The target was a response regulator from Sphingomonas.

Target sequence: MTMVPVRTNPQIALVDGDPAVRHARQLLLRAEGFNVRAYASAPSLLADPLARASACILAEVAMPEIGGVEVLRSLRRMGWAGGAILLADAPTELLAAEAKALGFVLLVPRDLPDRTLIEAIRLAMAEPAR

Starting minibinder: MDELAREYLEQAKAAYRRLKERGYRDAALLDRILELIELGVAEAYEKPGSTPEQRERYIRGFTELMIRQLELEIEDERRQ

This is the structural model for those sequences.
Amino acid sequence: MTMVPVRTNPQIALVDGDPAVRHARQLLLRAEGFNVRAYASAPSLLADPLARASACILAEVAMPEIGGVEVLRSLRRMGWAGGAILLADAPTELLAAEAKALGFVLLVPRDLPDRTLIEAIRLAMAEPAR
Amino acid sequence: MDELAREYLEQAKAAYRRLKERGYRDAALLDRILELIELGVAEAYEKPGSTPEQRERYIRGFTELMIRQLELEIEDERRQ
């Protein structure tokens, strides 16, 4: 048998530099039935091969050194095909166009309320890259 | 839901109709994005403690952003 154990709950990788936001989102997503891997920084997410098992990535755009767009670009270069949500305090049309070049992605406000965020995640998981 | 929210939702619906008229292949995606826009606008009215100014700023920013992303789907398909 060459099969890896099948998970019944989809995994989400979450990267946001704010510990309160990160913690609150972990609780929200776990209550919704997701497996969650949370990262304080883009380098820690990119260094973890288990992040690439995620069906969806939630990434803050504005992070020190490496932001969410670069996280997504790096993951796509590594062959990751999951759905992506980029969170920005001041999203722009230019940022939306840049993100579109990286496959299916939703760019949303960083303060997106909980129910809308959950549905955005479900949409992104149903529409993976390409 | 107030008149401002209705205006932004009508803009999103107009973008949706334009994509449908052009025969965009993934109609289910467009339906789900429109539904997400509708939910996000409705949920803005459920936030305790938000001021009318904060709610308007959120609805405007969110709907404009989502409409632009719908339009990018049109532009991308035209180059296919």

All structures and binding effects described here were predicted by computation, and none was measured.

## Step 1: L39→A, L72→R

Binder L39, in helix 2, lay against target R115, T116 and E119, while L72, in helix 3, touched target A96, A97 and K100. The variant was predicted to bind far more weakly, so the starting design remained the parent. A39 only grazed T116, and R72 hydrogen-bonded to the A96 backbone but left A97. Lost nonpolar contact and a positive charge beside K100 may both have hurt.

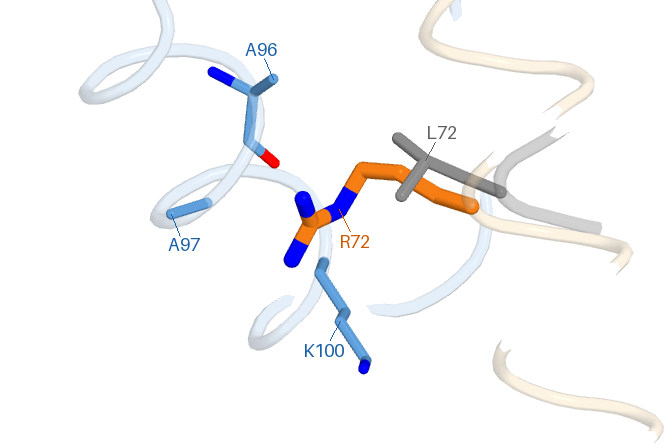
L72→R beside target A96, A97 and K100, with the old side chain gray, the new one orange and target residues blue. Each close-up shows one of several predicted models, with close polar atoms joined by dashes; the text goes by what most predictions agree on, which may be fewer bonds.

## Step 2: L29→F, G40→M, E43→P, R68→G

Binder L29 touched target F104 and E127, G40 brushed T116, E43 hydrogen-bonded to target R115 and T116, and R68 rested on E93. Predicted binding was much worse. F29 and M40 reached new nonpolar partners, but P43 and G68 held no lasting contact. Proline cannot replace glutamate's hydrogen bonds, and both it and glycine may have weakened their helices.

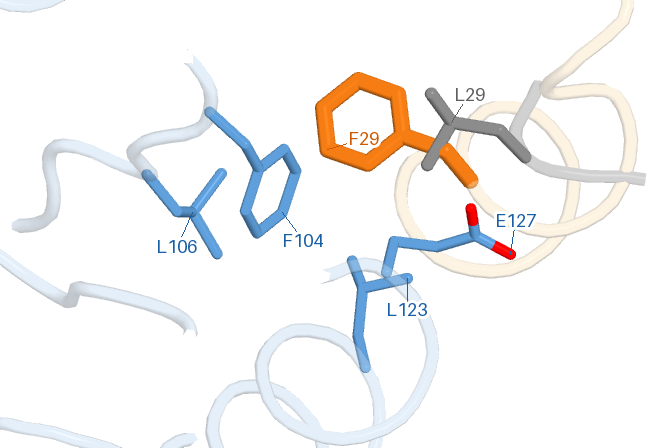
L29→F with target F104, L106, L123 and E127.

## Step 3: K13→R, Y58→F

Binder K13, in helix 1, had no steady target contact, whereas Y58, in helix 3, covered target P109, L112 and P113. This pair was predicted to bind better and became the parent. R13 stayed off the interface, and F58 kept tyrosine's partners while adding target D111. Dropping the hydroxyl plausibly suited this largely nonpolar loop, though neither mutation was tested alone.

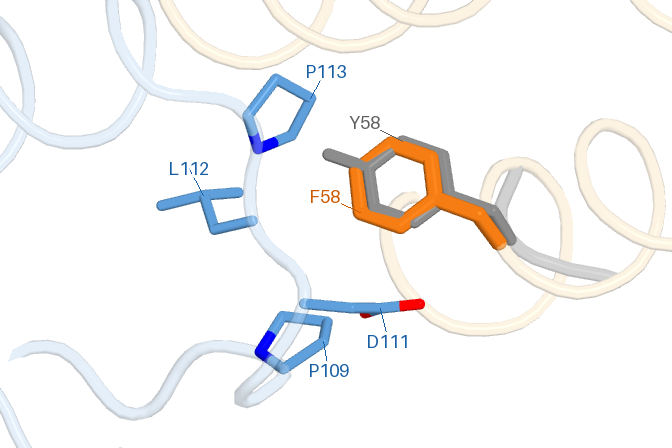
Y58→F with target P109, D111, L112 and P113.

## Step 4: R25→Y, L36→R

The binder's loop residue R25 made no lasting contact, while L36 sat on target T116, E119 and A120. The variant was predicted to bind far worse, and no reliable complex emerged. A long, charged arginine probably fitted poorly where leucine had lain close against the target helix.

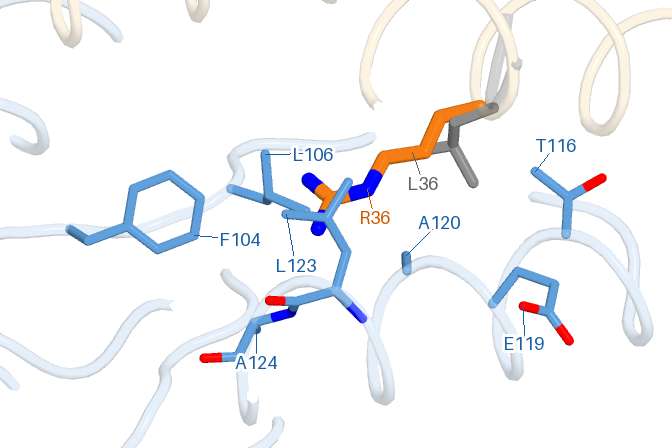
L36→R overlaid on the parent's pose, near target T116, E119, A120 and L123.

## Step 5: L29→F, E43→R

Binder L29 contacted target F104 and E127, and E43 hydrogen-bonded to the backbone of target D114, R115 and T116. Weaker binding was predicted. F29 added target L123, but R43 lost the hydrogen bonds and placed its charge near R115, and binder E46 lost its salt bridge to R115. Backbone NH groups at the start of a helix welcome a carboxylate, so the charge reversal was the likelier cause.

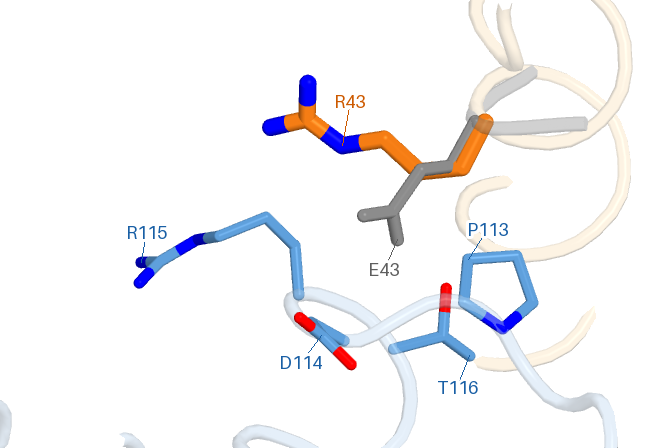
E43→R with target P113, D114, R115 and T116.

## Step 6: L29→V, F62→H, L65→M, R68→L

Binder L29 touched target F104 and E127, F62 covered P109 and L112, L65 met P91, L107 and V108, and R68 formed a salt bridge with E93. Together the mutations were predicted to bind much more weakly. V29 kept its partners and M65 gained some, but H62 lost L112 and L68 moved from E93 to target P91 and T92. The polar histidine may have suited its nonpolar patch poorly.

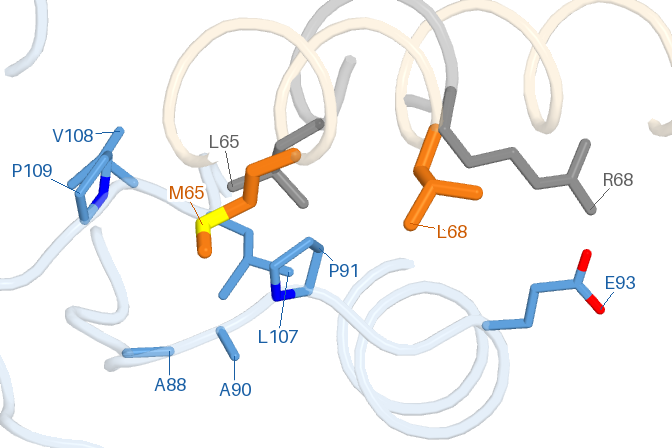
L65→M and R68→L near target P91, E93, L107, V108 and P109.

## Step 7: R25→I, R32→E, L39→N, L65→Y

Binder R25 lay off the interface, R32 leaned on target L123, L39 touched R115, T116 and E119, and L65 met P91, L107 and V108. The prediction was for far worse binding, with no dependable pose. Tyrosine may have crowded the L65 site, and asparagine offered less nonpolar surface than L39.

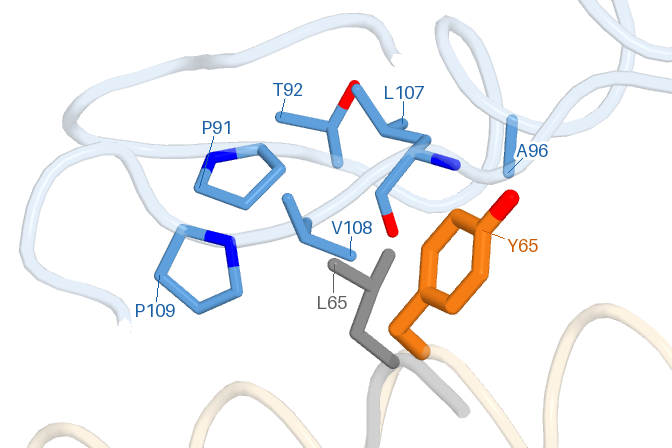
L65→Y overlaid on the parent's pose, near target P91, L107, V108 and P109.

## Step 8: L39→R, E43→P, E46→N, F62→Y

Binder L39, E43 and E46 all engaged target R115, through packing, hydrogen bonding and a salt bridge respectively, while F62 covered P109 and L112. This variant was predicted to bind much worse and could not be placed confidently. Removing the acids and adding an arginine probably made helix 2 a poor match for R115.

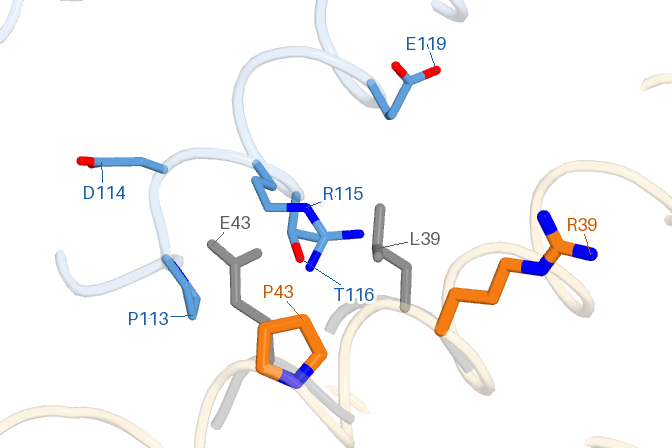
E43→P and L39→R overlaid on the parent's pose, near target P113, D114, R115, T116 and E119.

## Step 9: R32→W, L36→Y, G40→L, F62→Y

Binder R32 touched target L123, L36 touched T116, E119 and A120, the G40 backbone hydrogen-bonded to T116, and F62 lay on P109 and L112. Predicted binding fell sharply, leaving the pose uncertain. The added bulk may have held the binder away from the target.

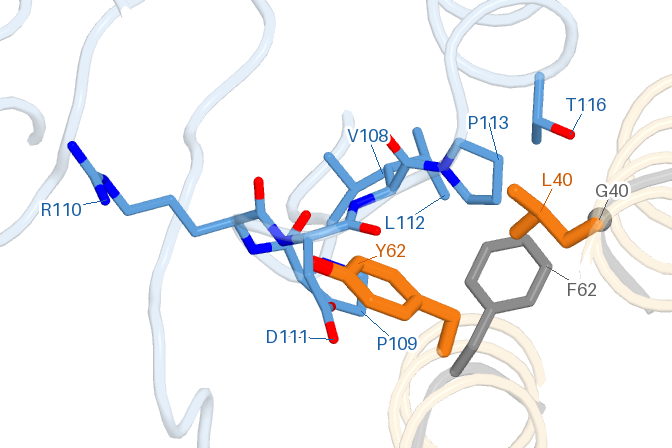
F62→Y and G40→L overlaid on the parent's pose, near target P109, L112, P113 and T116.

## Step 10: R32→T, L36→I, G40→Y, Q69→D

Binder R32, L36 and G40 lined the target helix from L123 to T116, and Q69 hydrogen-bonded to the backbone of target L107. Far weaker binding was predicted, without a trustworthy pose. Tyrosine may not have fitted in glycine's place, and aspartate was perhaps too short to reach the L107 strand.

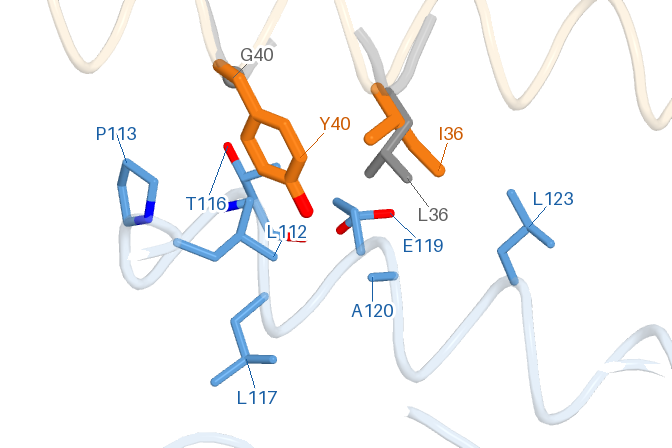
L36→I and G40→Y overlaid on the parent's pose, near target L112, T116, E119 and A120.

## Step 11: R25→K, F62→L

Binder R25 had no steady partner, and F62 spanned target P109 and L112. The pair was predicted to bind worse. K25 also stayed clear of the target, while L62 retained only P109. As with histidine earlier, the smaller side chain missed L112, suggesting that phenylalanine's reach mattered.

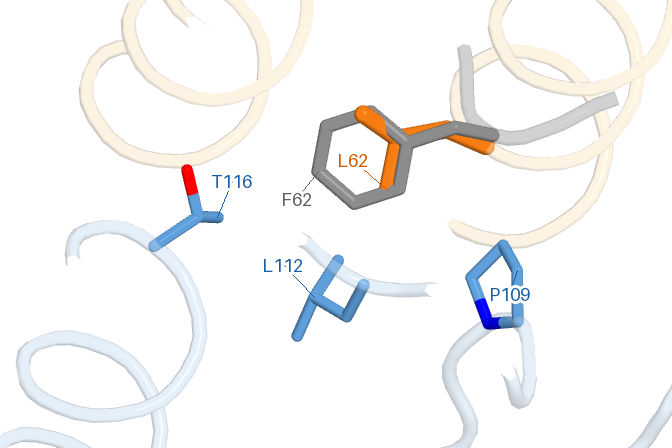
F62→L with target P109, L112 and T116.

## Step 12: R22→A, D26→N, A28→R, I74→Y

Binder D26, in a loop, sat near the like charge of target E127, while R22, A28 and I74 made no lasting contact. The variant was predicted to bind more tightly, and all four mutations passed into the new parent. N26 just brushed E127, R28 formed a salt bridge with it, and A22 and Y74 stayed away. Better charge matching may have outweighed the lost contacts of binder L29 with target F104 and R68 with E93.

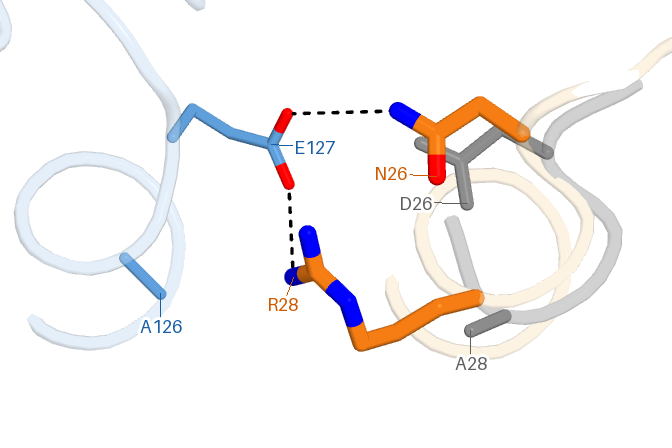
D26→N and A28→R with target A126 and E127.

## Step 13: D2→S, A5→V, R28→P, D76→A

Binder D2 and A5 were off the interface, while R28 and D76 formed salt bridges with target E127 and K100 respectively. The variant was predicted to bind about as well as the parent, which was kept. None of the new residues held a target contact. Both bridges therefore seemed dispensable, casting doubt on R28 as the source of the preceding gain.

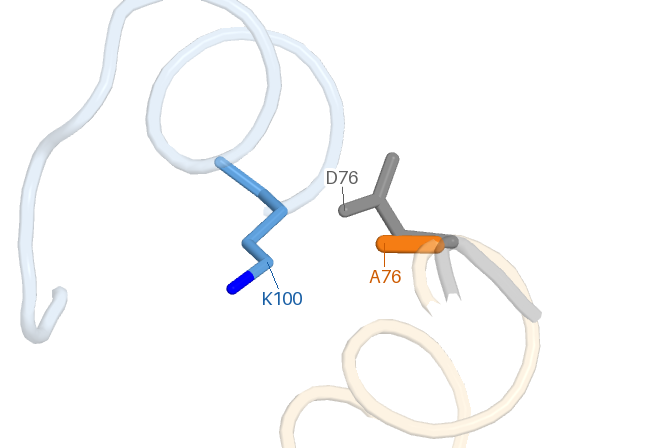
D76→A with target K100.

## Step 14: R32→Y, L39→Q, F62→T, R68→H

Binder R32 rested on target L123, L39 on R115, T116 and E119, F62 on P109 and L112, and R68 on E93. Much worse binding was predicted, and the placement was unreliable. Polar replacements for L39 and F62 plausibly stripped nonpolar contact from both helices.

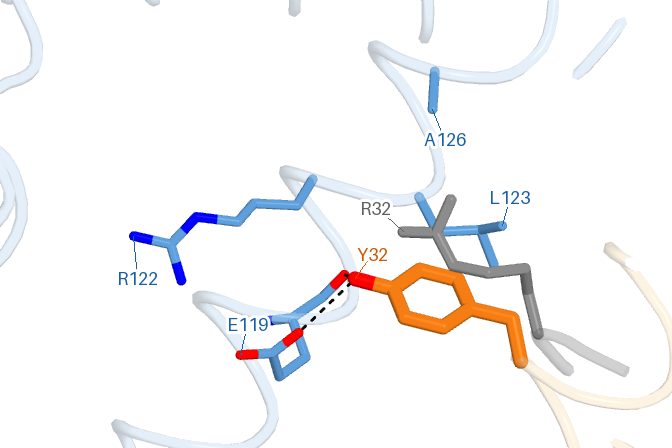
R32→Y overlaid on the parent's pose, near target E119, R122, L123 and A126.

## Step 15: L36→M, F58→L

Binder L36 touched target T116, E119 and A120, and F58 covered P109, D111, L112 and P113. These mutations were predicted to weaken binding. M36 traded T116 for target L106, and L58 kept only P113. Losing the ring's broad coverage was a likely contributor.

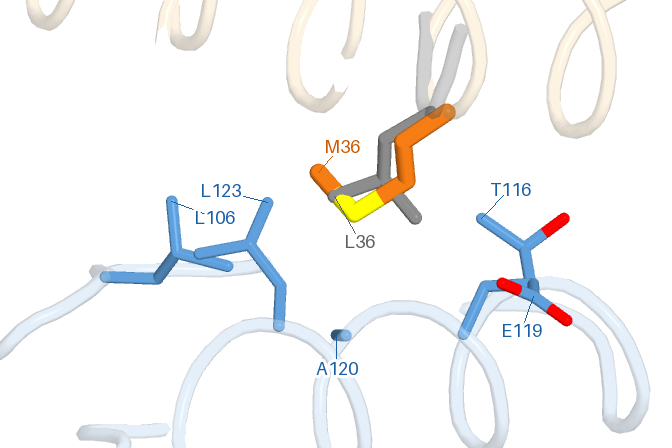
L36→M with target L106, T116, E119, A120 and L123.

## Step 16: I33→M, R68→I

Binder I33 grazed target L123, and R68 lay against E93. Predicted binding hardly changed, and the parent stayed. M33 brushed target L106 and L123, and I68 still touched E93, so position 68 apparently needed no positive charge.

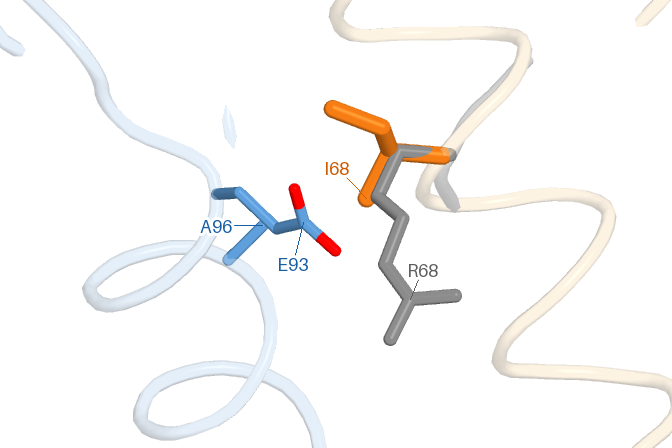
R68→I with target E93 and A96.

## Step 17: L70→M, E73→Q

Binder L70 had no steady contact, while E73 formed salt bridges with target K100 and R130. The pair was predicted to bind about equally well and was not carried forward. M70 stayed off the target, and Q73 hydrogen-bonded to K100, which may have been an adequate substitute.

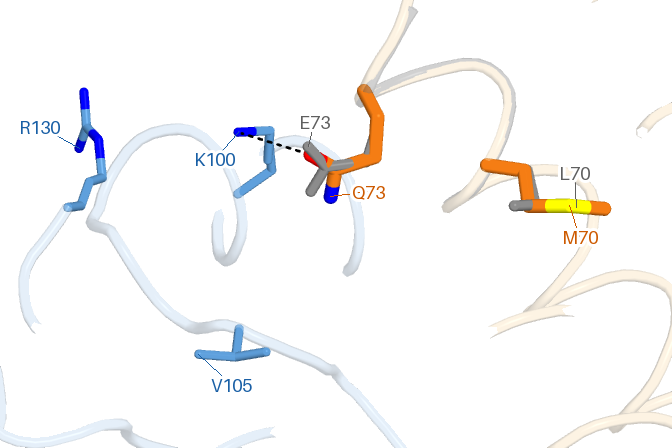
E73→Q and L70→M with target K100, V105 and R130.

## What the predictions favored

The best design came from step 12. It carried K13→R, R22→A, D26→N, A28→R, Y58→F and I74→Y, and was predicted to bind better than the start, with a confidently modelled interface.

Final sequence: MDELAREYLEQARAAYRRLKEAGYRNARLLDRILELIELGVAEAYEKPGSTPEQRERFIRGFTELMIRQLELEYEDERRQ

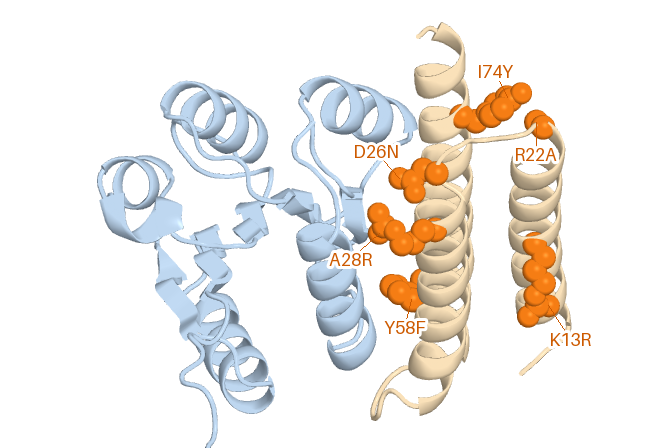
The final complex, with the target pale blue, the binder pale orange and side chains that differ from the start as orange spheres.

Mutations always came in groups, so these preferences were inferences. On binder helix 2, the predictions favored leucines at 36 and 39 against target T116 and E119, glycine at 40, and glutamate at 43 to meet the backbone of target D114 to T116. On helix 3, they favored phenylalanines at 58 and 62 over target P109 and L112. Binder L65, Q69 and L72 completed that face, with the leucines on nonpolar patches and glutamine hydrogen-bonded to target L107.

The edges were more tolerant. Binder positions 28, 68, 73 and 76 gave up their charges with little predicted effect, although avoiding an acid near target E127 may have helped. The predictions went against variants with bulk at 40, smaller side chains at 58 or 62, polar replacements for the central leucines, or positive charge facing target R115.